# Nanobody substitutions against a Streptomyces DUF7848 protein

The target is a DUF7848 domain-containing protein from an unclassified Streptomyces, and the sequence used may be just one domain of it. The site consists mostly of loops, including an acidic one and a long proline-rich stretch, together with a strand surface and a little helix.

Target sequence: MSRALLRYVRHRIAQHPDTDVTYEAECLHCQWKATPSTDGAAVDVECMSHTGRSNHRGFRRICTSFAMVVRDDGQAPVMPGDGEQHSRPREGPTALA

Starting binder, a 118-residue nanobody: ELQLVESGGGLVQAGGSLTVSCAASGFTFRYLRMHWSRQAPGKERELVATISAGGNAEYADTVKGRFTISRDNAKNTLYLQMNSLKPEDTAMYYCARRNLFDLDAFYWGQGTQVTVSG

The two are predicted to dock like this:
């Protein structure tokens, strides 16, 4: 049986096609949080403005990305309405956070 | 639970404008690309527009220049501004999110009907 051959099919990590890398930050001294953004520099600017107003200098920074292991066979993801099958509800996580 | 609720549809004269919206809940909206699709009677569902988490939009050729997709991540709401409407735009409009576990599947709302007369 060809189980060993199946293990040699190439796989790769790819960013989930419907997500972007997002950046968040929260102050370590109070409950202030930056506006989440796909622009990490914008989040850093908000943190520096918070320091100017509060003299709080410490932040937890969060970078979030989502990935899938995919087969390395070149297939493109289906788009809504490009001949895709009608989706059925699938009970996955109710929230990404 | 995951919910997508479209609203704002209605009857409008050709050449008119209408905005439909989609309220999202049960997931972290700001992380995800969102889509508008539509289905006319007797036709297959088709993609209308898509918008990335960061706000970058893409459109079907049939609606470019007339439709604008947008999002408000603070309100978990997706919008489609439709201008210069034509009878061919008559369809049920659906908000959609890709299934995170199955790239070939989407979650859909119930839809909102847009009817363009004349």
């Amino acid at each position: 049986m060809s189980r060993a051959l199946l293990r040699y099919v190439r796989h790769r990590i790819a960013q989930h096609p419907d997500t972007d890398v997002t950046y968040e930050a929260e102050c370590l001294h109070c409950q202030w949080k930056a506006t989440p953004s796909t622009d990490g520099a914008a989040v850093d600017v908000e943190c520096m403005s918070h320091t100017g107003r509060s003299n709080h200098r410490g932040f937890r920074r969060i970078c979030t990305s989502f990935a899938m292991v995919v087969r390395d066979d070149g297939q493109a993801p289906v788009m809504p309405g490009d001949g895709e099958q009608h989706s059925r509800p699938r009970e996955g996580p109710t929230a990404l956070a | 639970e995951l919910q997508l609720v479209e609203s704002g549809g209605g009857l409008v004269q050709a050449g008119g404008s209408l905005t439909v919206s989609c309220a999202a809940s049960g997931f972290t909206f700001r992380y995800l690309r969102m889509h508008w699709s539509r289905q006319a009677p007797g036709k297959e569902r088709e993609l209308v527009a898509t918008i990335s988490a960061g706000g970058n939009a893409e459109y079907a050729d049939t609606v470019k220049g007339r439709f604008t997709i947008s999002r408000d991540n603070a309100k978990n709401t997706l919008y489609l501004q439709m201008n210069s409407l034509k009878p061919e735009d008559t369809a049920m409009y659906y908000c959609a999110r890709r299934n995170l576990f199955d790239l070939d599947a989407f979650y859909w709302g119930q839809g909102t009907q847009v009817t363009v007369s004349g």

All structures and outcomes here come from computational prediction, and none is measured. Each mutant is compared with the incumbent, the best design so far, and a substitution carries forward only if its mutant takes that place. Residues are numbered sequentially along each chain, without an antibody numbering scheme.

## The CDR loops and the acidic loop

Q: Could F27H, in CDR1, weaken the interaction with the target?

A: Unlikely; predicted binding stays similar, and the start remains the incumbent. F27 only grazes target L96, and histidine finds no lasting partner. The pose shifts, and a backbone hydrogen bond to target H16 passes from binder L100 to N99. The phenylalanine seems to contribute little directly.

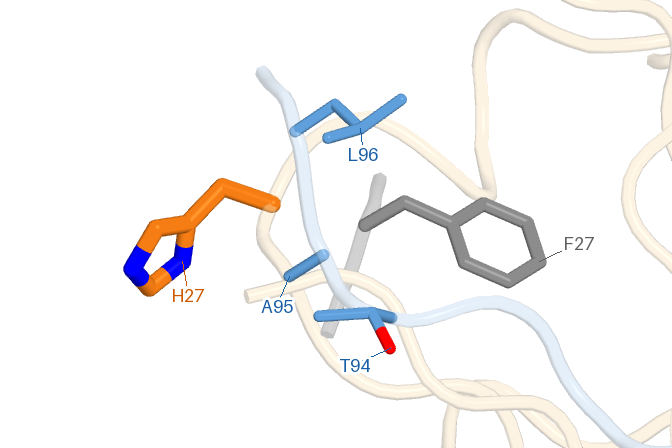
F27H beside target T94, A95 and L96, with the old side chain gray, the new one orange and target residues blue. In every panel, a dashed line is a polar contact in that particular model; some don't hold up in repeat predictions, and the text doesn't count them.

Q: Relative to the incumbent, would A53V in CDR2 be expected to raise or lower binding?

A: Neither; binding is likely unchanged, so alanine stays. Valine still rests against target D20 and also reaches target T38, but the backbone hydrogen bonds from binder positions 53 and 54 to D20 disappear. The added packing may roughly offset the lost bonds.

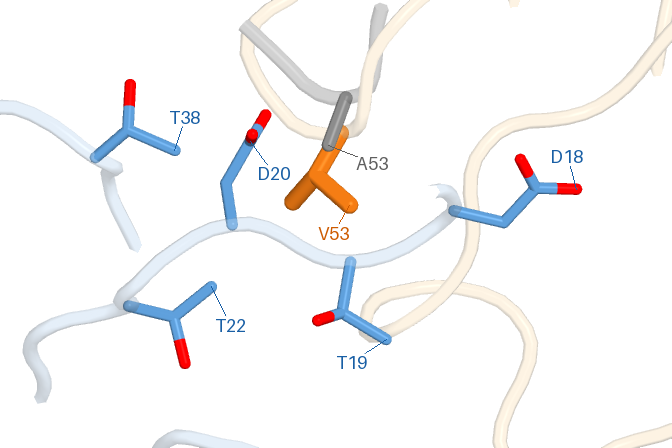
A53V with target D18, T19, D20, T22 and T38.

Q: Should I expect R98H, in CDR3, to leave binding intact or change it?

A: Expect a change for the worse. R98 forms a salt bridge with target D18 and a hydrogen bond to the backbone of target V78. The mutant cannot be placed reliably, so its contacts are unknown, but a shorter, mostly neutral histidine is probably unable to link those two loops.

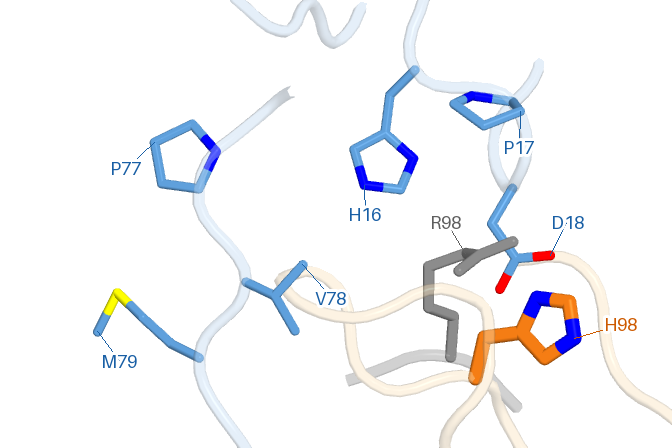
R98H among target H16 to D18 and P77 to M79.

Q: Does the CDR1 mutant L32F show higher predicted affinity than the incumbent?

A: Yes, predicted affinity rises, and L32F carries forward. Leucine lies against target L96, whereas phenylalanine lies against target T19. Binder R98 gains packing with target H16, and framework S37 bonds to the backbone of target P80. The larger ring may seat the binder better on the acidic loop.

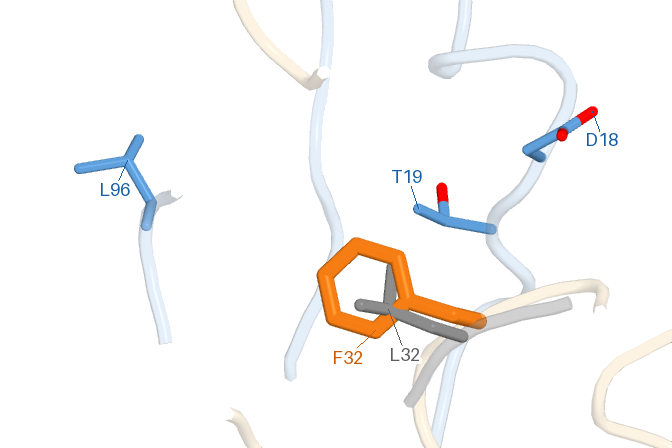
L32F with target D18, T19 and L96.

Q: Up, down or flat: predicted binding after S52D in CDR2?

A: Down. Serine sits at the edge of contact with target D20, and the mutant gives no dependable arrangement. Repulsion between neighboring carboxylates is a plausible cause, though only an inference.

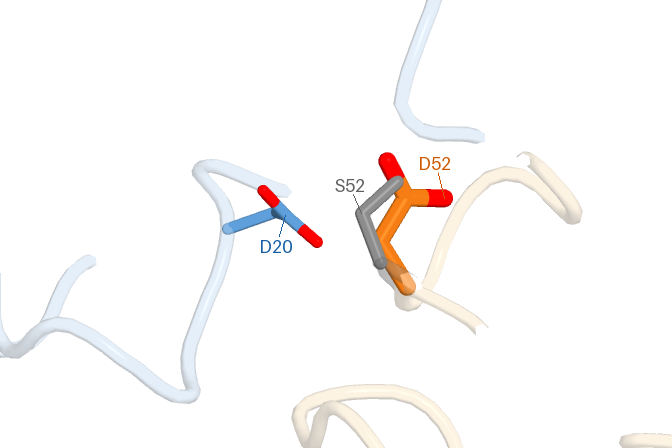
S52D next to target D20.

## CDR3 and the proline-rich stretch

Q: Could D104P weaken the interaction with the target?

A: Yes, it is predicted to weaken it. D104 leans on target V78, and the proline mutant's placement is too uncertain to read. Proline restricts the backbone and removes its amide hydrogen, which may disturb the shape of CDR3.

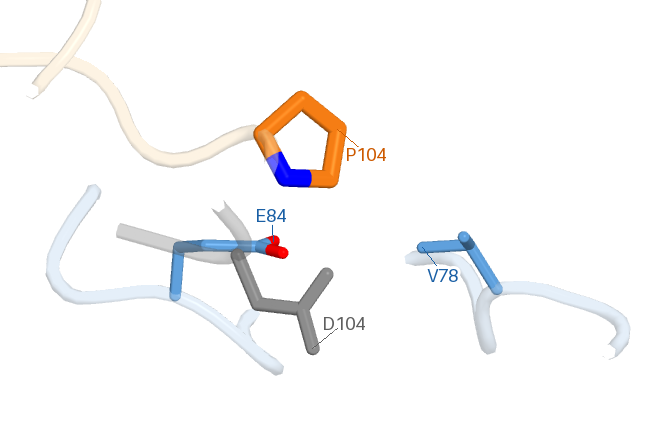
D104P with target V78 and E84.

Q: Would F101I be expected to raise or lower binding relative to the incumbent?

A: Raise it, most likely, and F101I joins L32F. Phenylalanine merely brushes target M68 and T94, and isoleucine makes no consistent contact, so direct packing does not explain the gain. CDR3 may settle better, since binder L100 regains a backbone hydrogen bond to target H16 and binder A105 meets target R90.

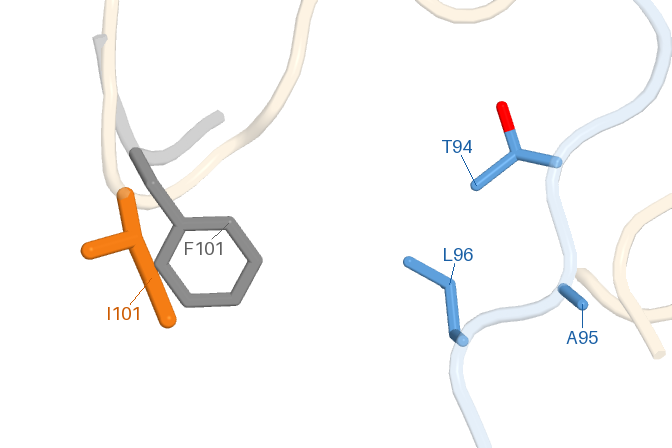
F101I near target T94, A95 and L96.

Q: Should I expect F106L to preserve binding or alter it?

A: Alter it, with a predicted loss. F106 covers target V78, M79 and P80, while leucine only skims target Q85 and H86 in a shifted pose. Binder H35, S37 and L47 all lose contacts with target P80. This nonpolar patch appears to suit the particular shape of phenylalanine.

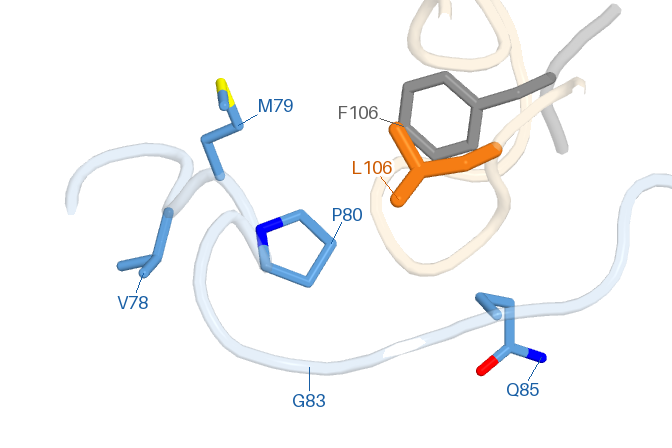
F106L with target V78, M79, P80 and Q85.

Q: Does the R98S mutant have greater modelled affinity than the incumbent?

A: No, modelled affinity is greatly diminished. No trustworthy pose emerges for the mutant. Serine has neither the charge to pair with target D18 nor, presumably, the reach to bond with the backbone of target V78 as arginine does.

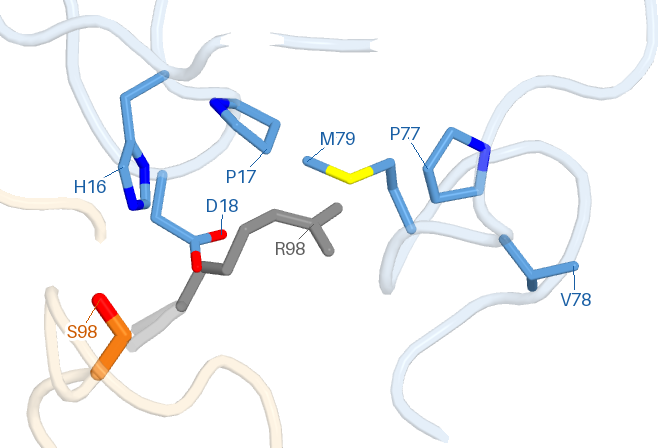
R98S among target H16 to D18 and P77 to M79.

Q: Is computed binding up, down or flat after F106Y?

A: Down. The ring leaves target V78, M79 and P80 for glancing contact with target Q85 and S87. The pose shifts, and framework S37 and L47 again let go of target P80. Aromaticity alone is evidently insufficient, perhaps because the hydroxyl is too bulky or polar for this patch.

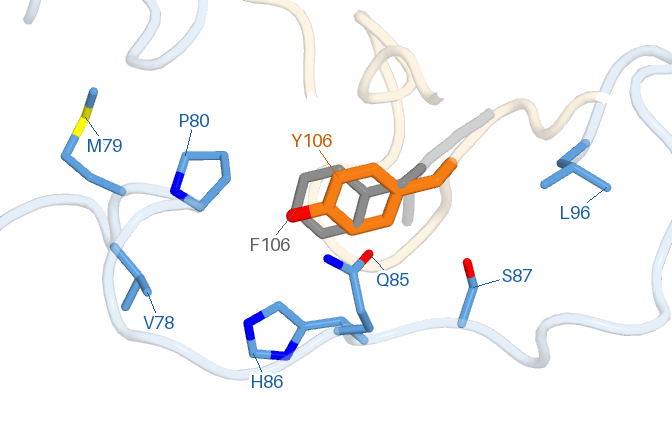
F106Y with target V78 to P80 and Q85 to S87.

Q: Could N99S weaken the hold on the target?

A: Unlikely; it is predicted to strengthen it, and N99S is kept alongside L32F/F101I. Asparagine hardly reaches target H16 and R90, whereas S99 makes a backbone hydrogen bond to H16 and packs against target P89. Target E91 gains a salt bridge with binder R97 and a backbone hydrogen bond from binder L100, which gives up its bond to target H16. The smaller side chain may let CDR3 fit more closely.

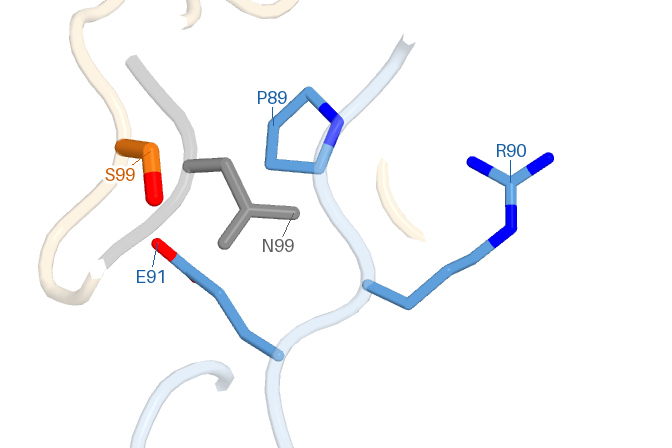
N99S beside target P89, R90 and E91.

Q: Against the incumbent, would L100F be expected to raise or lower binding?

A: Lower it, most likely. Phenylalanine keeps leucine's packing with target H16 and F66 and the backbone bond to target E91, but trades packing against E91 and A95 for target L96. Binder R98 and S99 lose their contacts with target H16, suggesting that the ring crowds its neighbors.

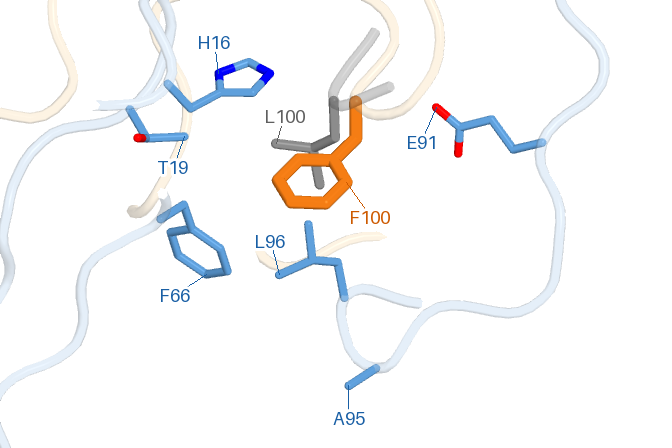
L100F with target H16, F66, E91, A95 and L96.

## CDR1 and CDR3 across the strands and loops

Q: Should I expect H35I, in CDR1, to leave binding intact or change it?

A: Change it, for the worse in the prediction. Both side chains touch target P80, but only histidine hydrogen-bonds to target D18. Binder R33 gains a salt bridge with D18, while binder R97 and L100 lose their bonds to target E91. Position 35 seems to need a polar group as well as packing.

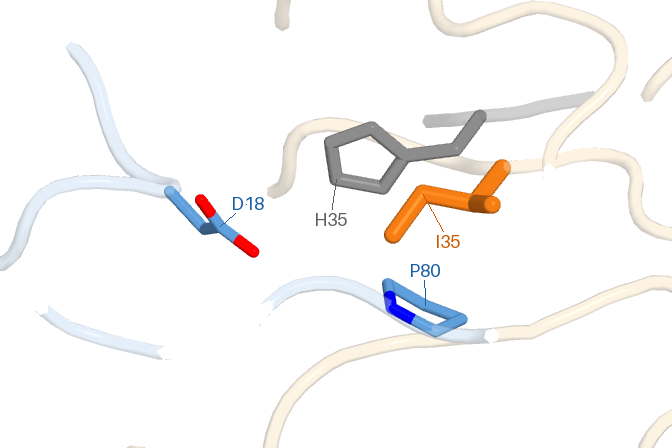
H35I with target D18 and P80.

Q: Does the CDR1 mutant R30Y show enhanced predicted affinity over the incumbent?

A: Yes, the prediction improves, and R30Y joins L32F/N99S/F101I. Arginine's salt bridge with target E24 gives way to a hydrogen bond and packing against the same residue, while contact with target P36 persists. The ring's broad face may outweigh both the lost charge pair and the lost backbone bonds from binder A53 and G54 to target D20.

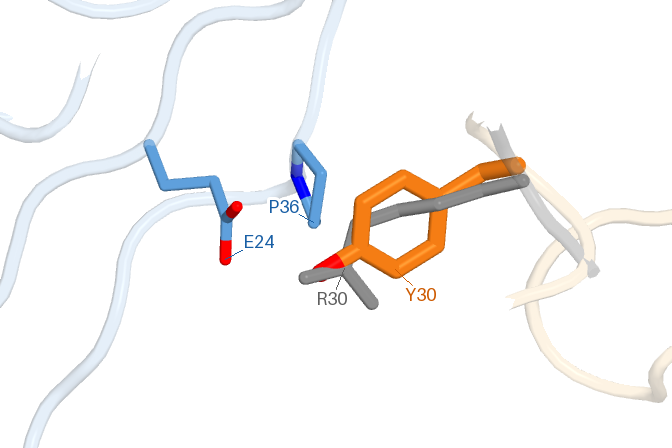
R30Y beside target E24 and P36.

Q: Up, down or flat: modelled binding after Y31R in CDR1?

A: Down. Tyrosine lies across the target's strand residues T22, T64 and F66. Arginine touches the same residues and adds a salt bridge to target E24 and a hydrogen bond to T64, so its own contacts do not explain the decline. A flexible, charged chain may cover this surface less well than a ring, and binder Y30 also loses its packing against target E24.

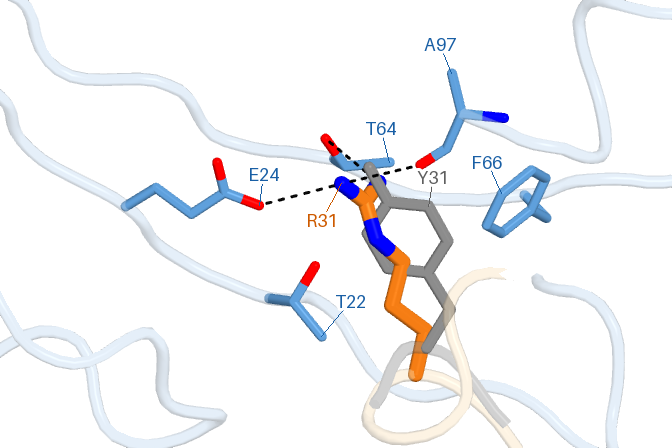
Y31R with target T22, E24, T64 and F66.

Q: Could R98Y, in CDR3, weaken the interaction?

A: Yes, and the predicted loss is large. Tyrosine touches target D18 and P80 but lacks arginine's salt bridge to D18 and its bond to the backbone of target V78. The pose shifts, breaking framework contacts with target P80 and G81. A salt bridge gained between binder D102 and target R90 apparently cannot compensate.

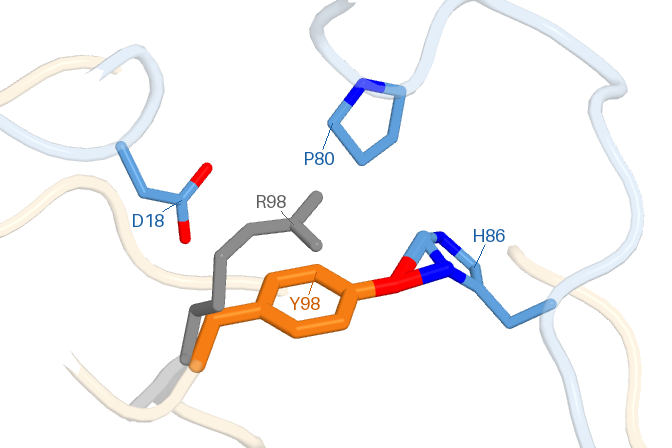
R98Y with target D18, P80 and H86, the old binder laid onto the new pose.

Q: Relative to the incumbent, would Y31T in CDR1 be expected to raise or lower binding?

A: Lower it, by a wide predicted margin. T31 keeps contact with target T22 and forms a backbone-to-backbone hydrogen bond with target D20, but no longer reaches target T64 or F66. Arginine does reach them and costs less, which suggests that covering this strand surface matters.

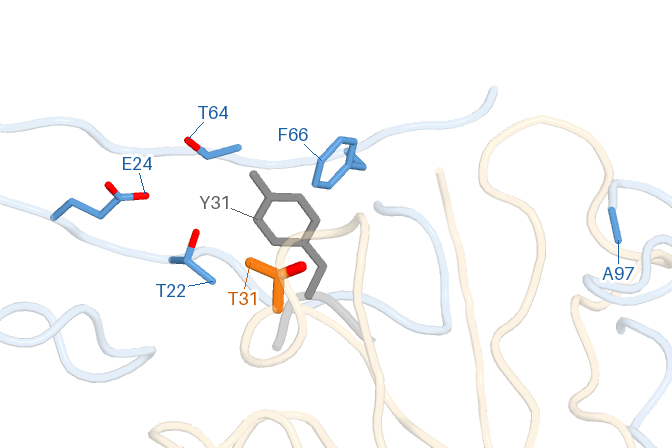
Y31T with target T22, E24, T64 and F66.

Q: Should I expect D104N, in CDR3, to leave binding intact or change it?

A: Expect it to stay intact; the incumbent keeps its aspartate. Asparagine retains the packing against target V78 and adds a hydrogen bond to its backbone, with no clear benefit. The charge seems dispensable, so the earlier loss with proline more plausibly reflects backbone constraints.

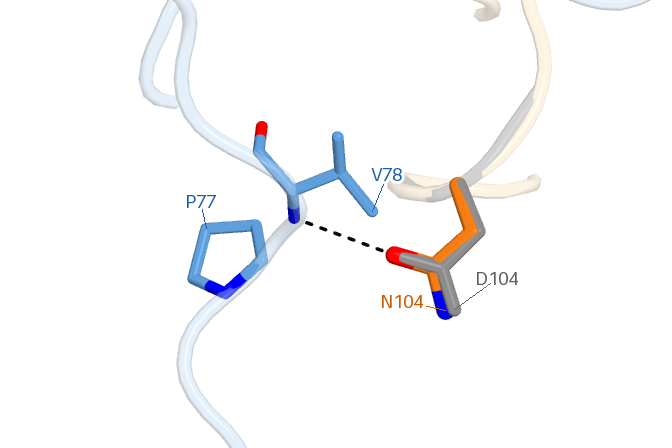
D104N with target P77 and V78, the old binder laid onto the new pose.

## The whole interface

The best design overall is R30Y/L32F/N99S/F101I. It is predicted to bind far better than the start, and its interface is modelled with moderate confidence.

Final sequence: ELQLVESGGGLVQAGGSLTVSCAASGFTFYYFRMHWSRQAPGKERELVATISAGGNAEYADTVKGRFTISRDNAKNTLYLQMNSLKPEDTAMYYCARRSLIDLDAFYWGQGTQVTVSG

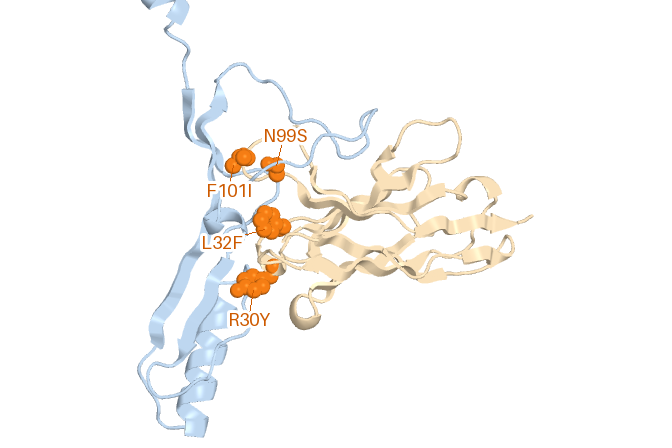
The final complex, with the target pale blue, the binder pale orange and side chains that differ from the start as orange spheres.

The predictions favor a binder that holds the acidic loop and the proline-rich stretch together. Binder R98 supplies a long, positive side chain between target D18 and V78, supported by a hydrogen-bonding histidine at binder position 35. An unsubstituted phenyl ring at binder position 106 covers target M79 and P80.

In CDR1, the predictions favor aromatics: tyrosine at 30 against target E24 and P36, tyrosine at 31 across target T22, T64 and F66, and phenylalanine at 32 against target T19. Within CDR3 they prefer the smaller options tried, with serine at 99, leucine at 100 and isoleucine at 101. Histidine at binder position 27, valine at 53 and asparagine at 104 are tolerated.

The largest predicted penalties come from serine or tyrosine at binder position 98 and threonine at 31. The predictions also argue against arginine at 31, isoleucine at 35, aspartate at 52, histidine at 98, phenylalanine at 100, proline at 104, and leucine or tyrosine at 106.